# Reading the interface between a nanobody and an MmcQ/YjbR protein

The target is an MmcQ/YjbR family DNA-binding protein from Alteromonadaceae. Its site spans strands and loops, mixing methionines and aromatic rings with charged side chains, many of them lysines.

Target sequence: MNFEHFIQPFITSEELALSTMMGTSCLRFKGEFVSMYFAKEESLIVKLSPNRVNELIENGEGYEFNYTKKRFKEWVLIPLDFEESFGGYVDEAIDYAKLKVD

Starting nanobody: QVQLQESGGGLVQAGGSLRLSCAASGTFSLIIFMGWYRQAPGKERELVAGIYLDDDIDYADSVKGRFTISRDNAKNTVYLQMNSLKPEDTAVYYCAVDVIQYRGRRVIENYWGQGTQVTVSS

Predicted complex (target, then binder):
């Protein structure tokens, strides 16, 4: 999946920008991280509220980002199997980023 | 393999400032943590400051308000701005990274720099 091509339709205002996160392409809203694609895990990463992340994990729609000694409570990985839902999750993550910056 | 290049250490008077930098290069899937540890003679290595992939930042209590960690995501580089330095900050400072690697299966690997001496004279 080419994240830069996938994400272009979502860049609908000056506040949304293609950026980087530790050398990987990502979407940001006013500098707040929104989403990136983790190619080796074939999964979209979106930043959402901890409760929404846990809900998606419990429903079997995503899995936790828990690769460090610290779990990223606001990050969920959405497998490529759910690619048809990626756009909806990006929209949710943009909304969450708007709340974080307000 | 991941290589870490540290720079910026040296000798400074108490109250002075130094800026450390650490650039990661090599082969890795994803860097998930970059940070600075220090070890003074006769003491255990301790975390000074670290930044996680999700922009969460940890500081040791002893450096809060004096040290600032930052990163350049495009360059895989982390910086430690050290202000109001004290003799107690004298130590070898090590850059460290945690990366996700794939070696037949997913593994988390920890890499360390060679260390740079920071000496704060009274």
């Amino acid at each position: 999946m080419n994240f830069e091509h996938f994400i272009q339709p979502f860049i609908t205002s000056e506040e949304l920008a293609l950026s980087t996160m530790m050398g990987t392409s990502c979407l940001r809203f006013k500098g707040e991280f929104v989403s990136m694609y983790f190619a080796k895990e074939e999964s979209l990463i979106v930043k959402l509220s901890p409760n929404r992340v846990n809900e998606l994990i419990e429903n079997g729609e995503g899995y936790e980002f828990n690769y460090t000694k610290k779990r990223f409570k606001e990050w969920v990985l959405i497998p490529l199997d759910f690619e048809e839902s990626f756009g909806g999750y990006v929209d949710e993550a943009i909304d969450y980023a708007k709340l974080k910056v307000d | 393999q991941v290589q870490l290049q540290e720079s910026g250490g040296g000798l400074v008077q108490a109250g002075g400032s130094l800026r450390l930098s650490c650039a990661a290069s090599g082969t890795f899937s994803l860097i998930i943590f970059m940070g600075w540890y220090r070890q003074a003679p006769g003491k255990e290595r301790e975390l000074v400051a670290g930044i996680y992939l999700d922009d969460d930042i940890d500081y040791a209590d002893s450096v809060k308000g004096r040290f600032t960690i930052s990163r350049d995501n495009a360059k895989n580089t982390v910086y430690l701005q050290m202000n109001s330095l004290k003799p107690e900050d004298t130590a070898v400072y090590y850059c460290a990274v945690d990366v996700i690697q794939y070696r037949g299966r997913r593994v988390i690997e920890n890499y360390w720099g060679q260390g740079t001496q920071v000496t704060v004279s009274s």

Numbering runs sequentially along each chain, without an antibody scheme. Every structure and binding outcome here is computed, and none is measured. Each variant is made from the running best, initially the starting nanobody, and compared with it.

## Ile100Val

If we introduce Ile100Val, does predicted binding go down? Yes, it drops. In CDR3, Ile100 rests against the target's Phe38 and Tyr67. Valine, a carbon smaller, keeps only Tyr67, so in this setting the lost reach probably matters.

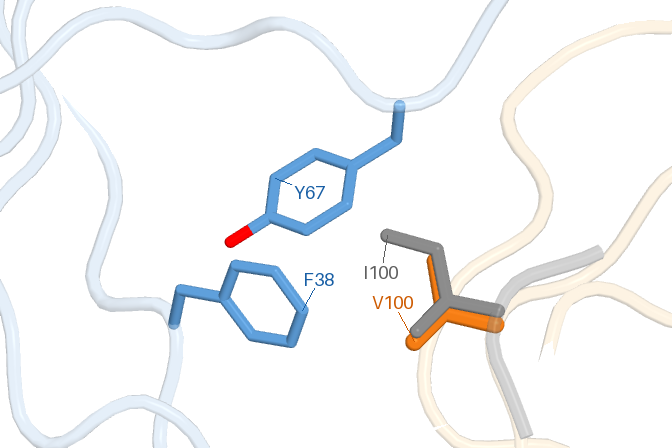
Ile100Val beside Phe38 and Tyr67, with the old side chain gray, the new one orange and target residues blue. Only one of the repeated predictions is pictured each time, with dashes for its possible hydrogen bonds; the discussion ignores those that don't recur across predictions.

## Tyr52Ile

In what direction, if any, would Tyr52Ile move predicted binding? Sharply downward. Tyr52, in CDR2, lies against the target's Lys70 and Phe72, and with isoleucine no reliable pose emerges. A flat ring may cover these side chains in a way a branched hydrocarbon cannot.

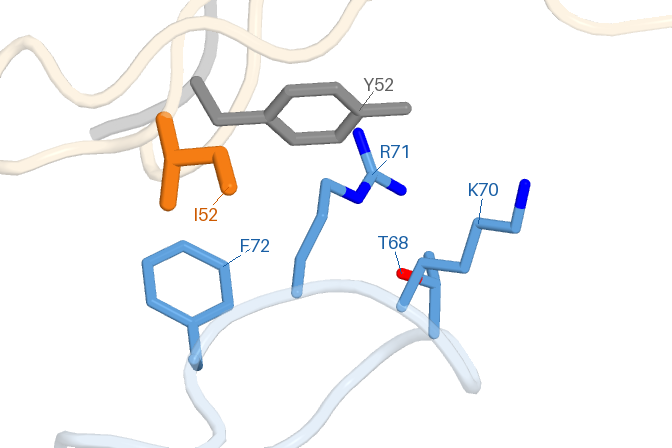
Tyr52Ile with the target's Thr68, Lys70, Arg71 and Phe72.

## Leu30Phe, Tyr102Lys and Ile108Val

Are Leu30Phe, Tyr102Lys and Ile108Val together harmful or helpful to the modelled complex? Harmful. In CDR1, Phe30 keeps leucine's contacts with the target's Met36, Phe38 and Phe65 and adds Thr24. In CDR3, Val108 still meets Tyr67, but Lys102 gives up tyrosine's hydrogen bond to Glu41 and only grazes Lys40. We cannot assign the loss to one mutation.

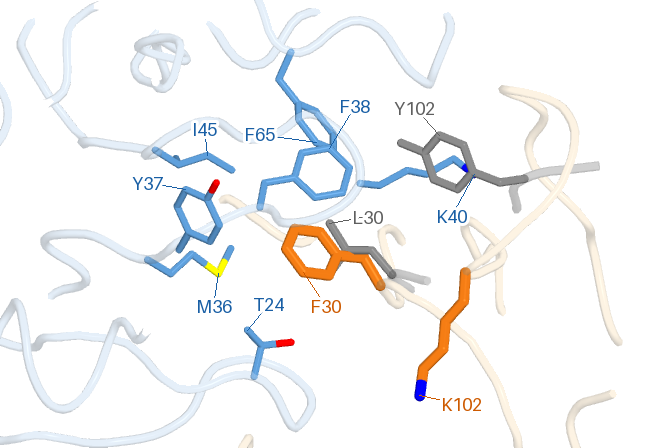
Leu30Phe and Tyr102Lys near the target's Thr24, Met36, Phe38, Lys40 and Phe65.

## Asp54Glu

Which direction does predicted affinity move with Asp54Glu? Far downward. CDR2's Asp54 sits against the target's Phe72 and Trp75. Glutamate keeps the charge but yields no dependable pose, suggesting little room for extra length.

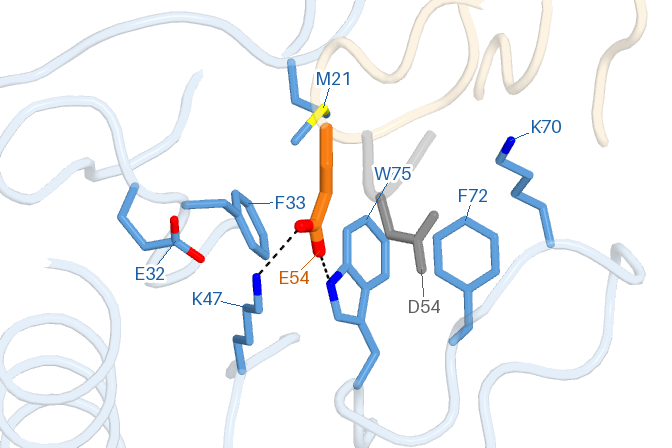
Asp54Glu near the target's Lys47, Lys70, Phe72 and Trp75.

## Asp54Tyr

If we try Asp54Tyr, does predicted binding fall? Yes, steeply. A ring might seem a natural partner for the target's Phe72 and Trp75, yet the complex again cannot be placed with confidence. Both replacements are larger than aspartate, so size is a plausible common cause.

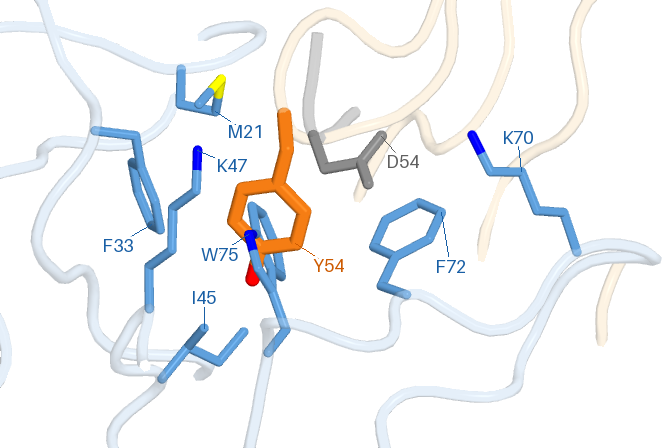
Asp54Tyr laid onto the earlier design's pose, near the target's Lys47, Phe72 and Trp75.

## Leu53Asn, Ile100Val and Tyr102Asp

Which way, if any, would Leu53Asn, Ile100Val and Tyr102Asp move predicted binding? A long way down, with no trustworthy pose. CDR2's Leu53 nestles among the target's Met21, Met22, Phe72 and Trp75, oily surroundings for a polar amide. Asp102 could also bring negative charge near the target's Glu41, and Val100 was costly alone. Any of them may contribute.

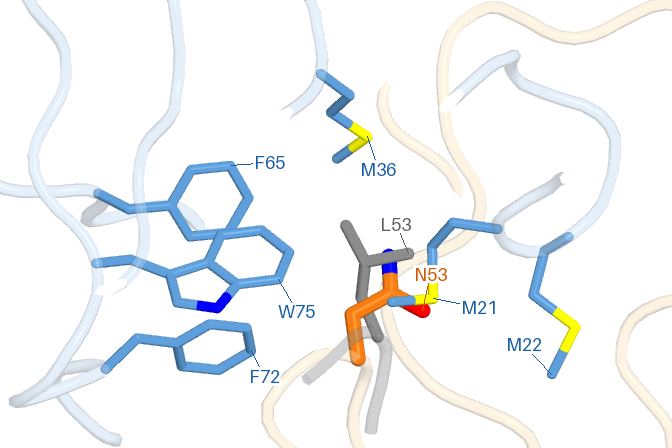
Leu53Asn among the target's Met21, Met22, Phe72 and Trp75.

## Ser29Asn, Leu30Gly and Tyr52Ile

Do Ser29Asn, Leu30Gly and Tyr52Ile harm or help the modelled complex? They harm it badly, leaving the pose uncertain. CDR1's Ser29 only brushed the target's Phe38 and Lys40, whereas glycine removes the side chain that covered Met36, Phe38 and Phe65. Tyr52Ile was severely damaging by itself, so we learn little about its companions.

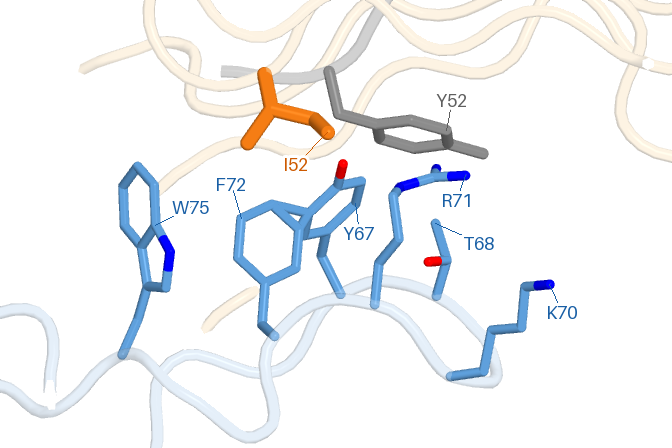
Tyr52Ile near the target's Thr68, Lys70, Phe72 and Trp75.

## Ser29Lys, Asp56Glu and Ile100Leu

Where does predicted affinity go with Ser29Lys, Asp56Glu and Ile100Leu? Sharply down, and no convincing pose remains. Lys29 could put positive charge near the target's Lys40, Glu56 lengthens a CDR2 side chain that formed a salt bridge with Lys70, and Leu100 changes the shape facing Phe38 and Tyr67. Their effects cannot be separated.

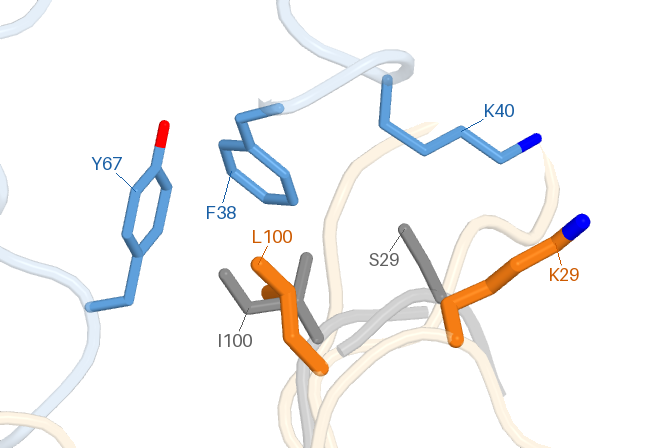
Ile100Leu and Ser29Lys with the target's Phe38, Lys40 and Tyr67.

## Ile32Leu

If we introduce Ile32Leu, does predicted binding go down? No, it goes up, and this variant becomes the running best. Both side chains, in CDR1, touch the target's Phe65, Tyr67 and Thr68. Elsewhere, framework Asn76 gains contact with the target's Met22, while Ile108 eases away from Tyr67. Leucine branches farther from the backbone and may settle more comfortably, though the contacts alone do not explain the gain.

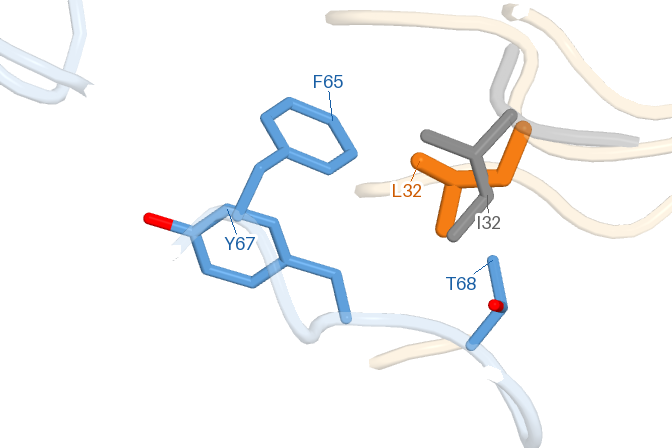
Ile32Leu against the target's Phe65, Tyr67 and Thr68.

## Asp98Arg

In what direction would Asp98Arg shift predicted binding? Downward. CDR3's Asp98 has no lasting contact with the target, and arginine merely skims Thr68. Meanwhile, the binder's Arg71 comes close to the target's Arg28. That meeting of like charges, or the added positive charge near a lysine-rich loop, may account for the decline.

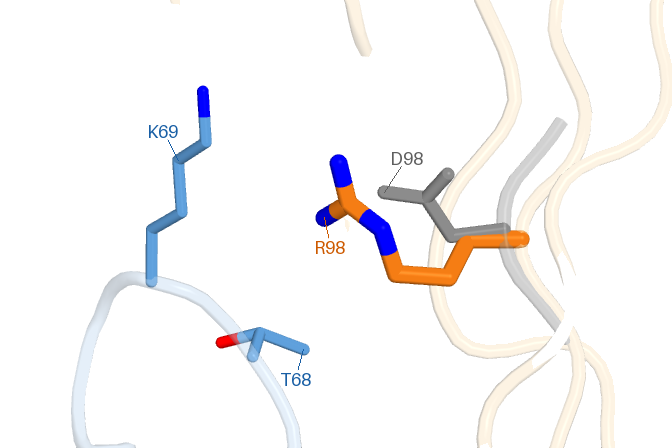
Asp98Arg near the target's Thr68 and Lys69.

## Tyr52Ser

Is Tyr52Ser harmful or helpful to the modelled complex? Very harmful. In the running best, Tyr52 spans the target's Thr68, Lys70 and Phe72, while serine reaches only Phe72. A hydroxyl without the ring appears insufficient.

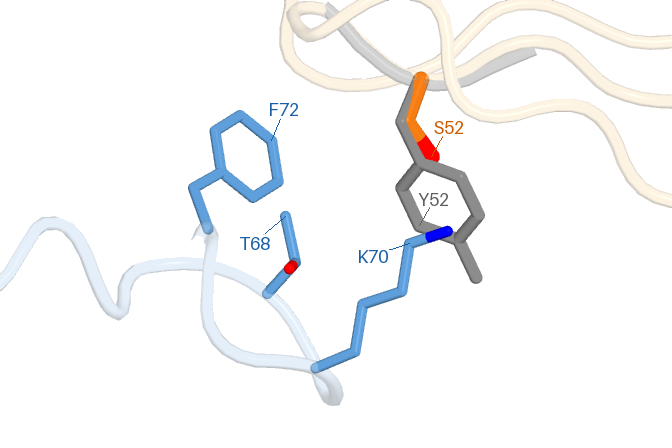
Tyr52Ser with the target's Thr68, Lys70 and Phe72.

## Ile108Leu

Which direction does predicted affinity move with Ile108Leu? Downward. Either side chain makes only glancing contact with the target's Tyr67, but the binder's Tyr52 now loses Thr68. The cost may therefore be indirect, through a small shift in how the nanobody sits.

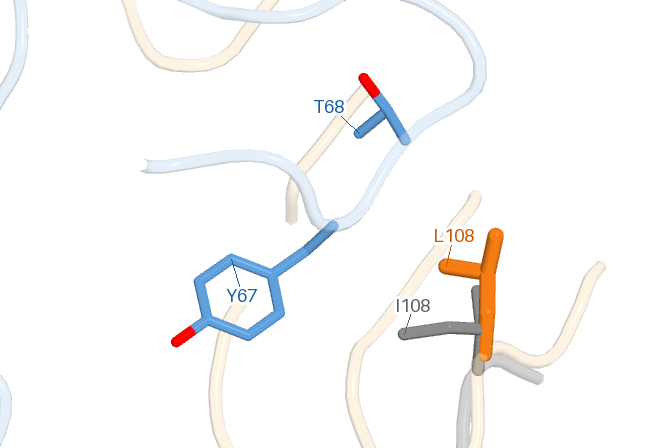
Ile108Leu near the target's Tyr67 and Thr68.

## Leu32Gln, Leu53Trp and Asp56Gln

If we combine Leu32Gln, Leu53Trp and Asp56Gln, does predicted binding drop? Yes, drastically, and no credible pose is found. Gln32 brings polarity to the spot facing the target's Phe65 and Tyr67, Trp53 adds bulk where leucine fitted among methionines and rings, and Gln56 removes a charge paired with Lys70. Each is a plausible liability, but none is isolated.

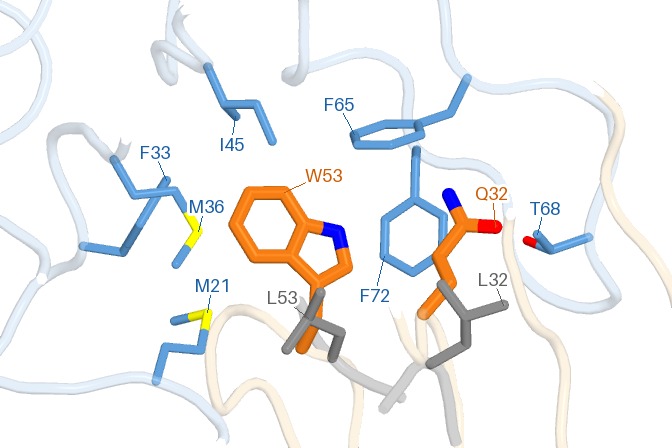
Leu53Trp and Leu32Gln near the target's Met21, Phe65, Thr68 and Phe72.

## Tyr52Gln

Which way, if at all, would Tyr52Gln move predicted binding? Steeply downward. Though longer than serine, glutamine likewise keeps the target's Phe72 and loses Thr68 and Lys70. The binder's Leu53 picks up Phe65, and Asn76 leaves Met22. With hydrophobic, small and longer polar replacements all faring poorly, the broad ring seems to be what this position needs.

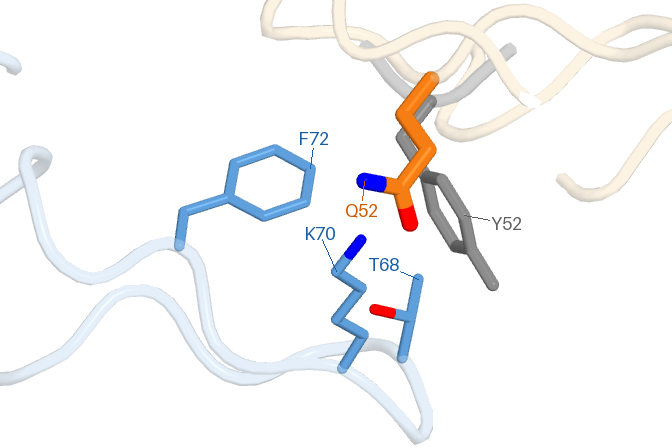
Tyr52Gln beside the target's Thr68, Lys70 and Phe72.

## Phe33Tyr

Does Phe33Tyr harm or help the modelled complex? It helps, and joins Leu32 in the running best. Neither ring at this CDR1 position touches the target consistently, so contacts offer no explanation. The added hydroxyl might influence the nanobody's own loops, but that is conjecture.

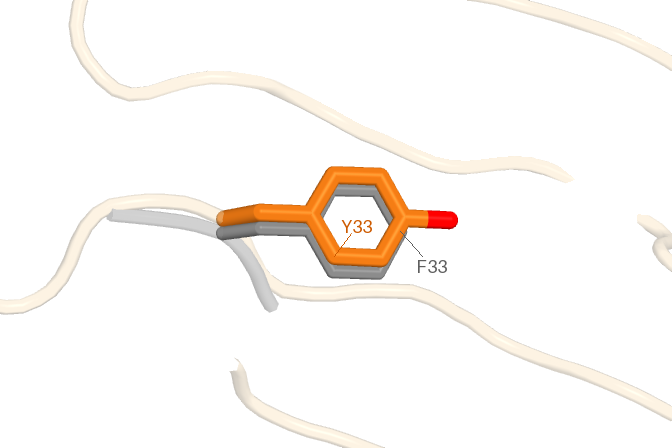
Phe33Tyr, with no target residue close enough to be drawn.

## Leu53Ile

Where does predicted affinity move with Leu53Ile? Far downward. Isoleucine retains the target's Met21, Phe72 and Trp75 but trades Met22 for Phe65. The binder's Asn76 also loses Met22, although Met34 gains it. Since these isomers are similarly hydrophobic, shape probably decides the fit.

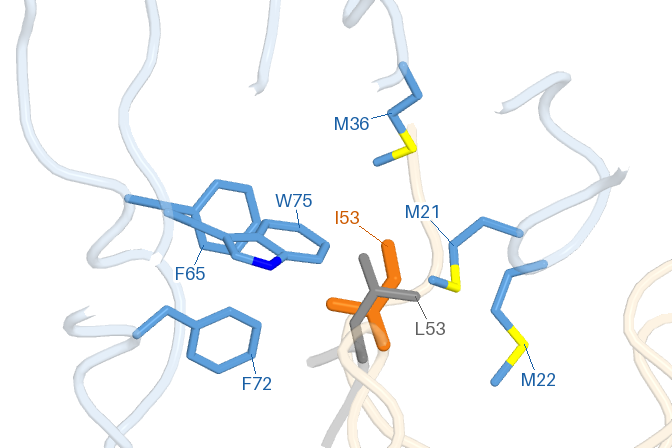
Leu53Ile among the target's Met21, Met22, Phe65, Phe72 and Trp75.

## Asp58Glu

If we introduce Asp58Glu, does predicted binding go down? No, it holds about steady, and the running best keeps aspartate. This CDR2 residue switches its salt bridge from the target's Lys70 to Lys69, while the binder's Asp54 pairs with Lys70. Flexible neighboring lysines seem able to accommodate either length.

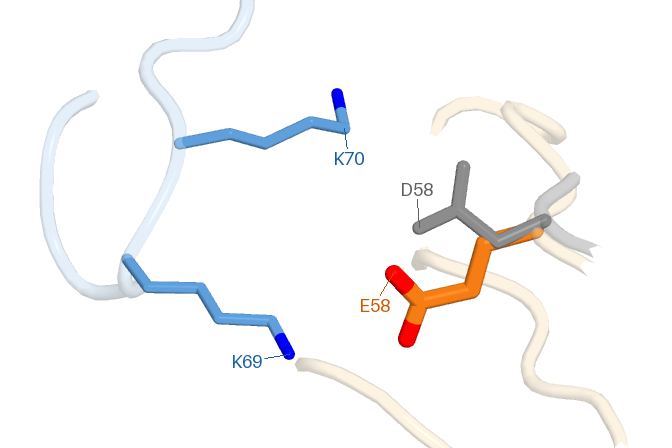
Asp58Glu with the target's Lys69 and Lys70.

## Ile100Val, Tyr102Lys and Arg106Lys

In what direction would Ile100Val, Tyr102Lys and Arg106Lys together move predicted binding? Upward, and all are carried into the running best. Val100 now meets the target's Phe38 and Lys40, leaving Tyr67. Lys102 loses the hydrogen bond to Glu41 and only brushes Lys40. Lys106 exchanges arginine's Glu41 salt bridge and Tyr67 contact for a hydrogen bond from its backbone to Lys40.

CDR1 shifts too. Ser29's backbone bonds to the target's Thr24, Ile31 pairs backbone to backbone with Met22, and Leu30 moves from Phe65 to Met22. Leu32 loses Tyr67, and framework Asn73 loses a hydrogen bond to Met22's backbone. Val100 and Lys102 both appeared in poorer variants, so the gain probably depends on context and cannot be credited to one mutation.

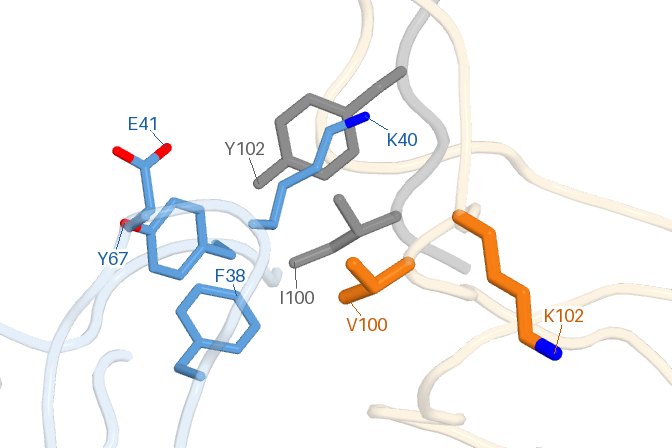
Ile100Val and Tyr102Lys with the target's Phe38, Lys40, Glu41 and Tyr67.

## Tyr33Lys

Is Tyr33Lys harmful or helpful to the modelled complex? Severely harmful. Tyr33 only grazes the target's Thr68, and lysine finds no stable partner. Yet the binder's Ile31 and Asn73 lose their backbone pairing with Met22, Leu30 returns from Met22 to Phe65, and Leu32 regains Tyr67. A ring here may help hold CDR1 in position.

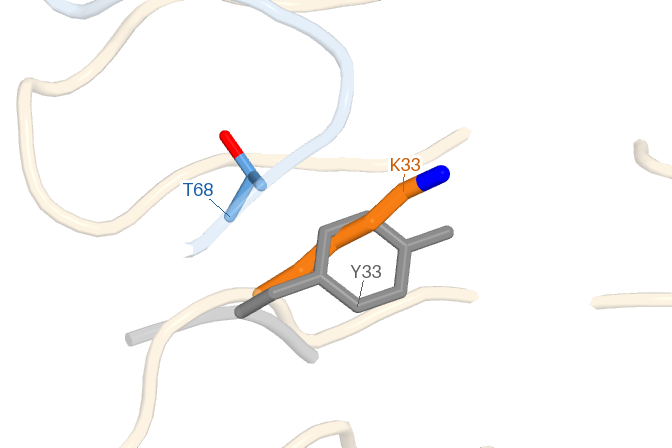
Tyr33Lys near the target's Thr68.

## What this target asks of a binder

The best design carries Ile32Leu, Phe33Tyr, Ile100Val, Tyr102Lys and Arg106Lys. It is predicted to bind far better than the starting nanobody, with a confidently modelled interface.

Final sequence: QVQLQESGGGLVQAGGSLRLSCAASGTFSLILYMGWYRQAPGKERELVAGIYLDDDIDYADSVKGRFTISRDNAKNTVYLQMNSLKPEDTAVYYCAVDVVQKRGRKVIENYWGQGTQVTVSS

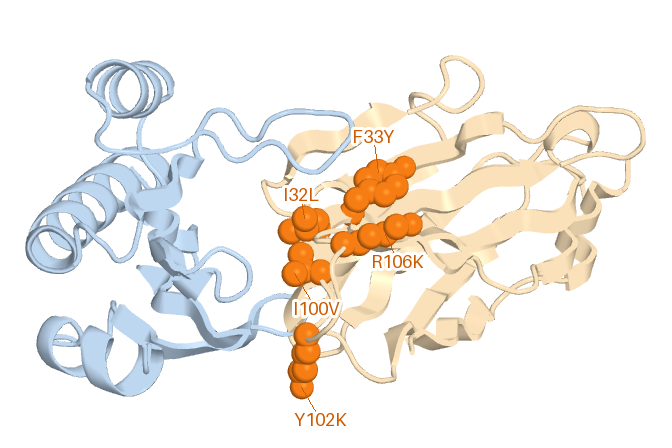
The whole final complex, with the target pale blue, the binder pale orange and side chains that differ from the start as orange spheres.

The predictions favor a closely fitted CDR2: tyrosine at 52 across the target's Thr68, Lys70 and Phe72, leucine at 53 among Met21, Met22, Phe72 and Trp75, and a compact aspartate at 54. Acidic residues at 56 and 58 complement the target's lysines, with some freedom of length at 58.

In CDR1, they favor leucine at 32 against the target's Phe65 and Thr68, and a ring, preferably tyrosine, at 33. Leu30 covers Met36 and Phe38, and joins Ile31, Met34 and framework Arg71, Asn73 and Asn76 around the target's Met22. In CDR3, they favor Val100, Lys102 and Lys106 as a set, with backbone hydrogen bonds to the target's Lys40 and Ile108 beside Tyr67.

They argue against losing the ring at 52 or 33, enlarging 54, or placing arginine at 98. They also warn against treating leucine and isoleucine as interchangeable, since the modelled interface prefers leucine at 32 and 53 but isoleucine at 108.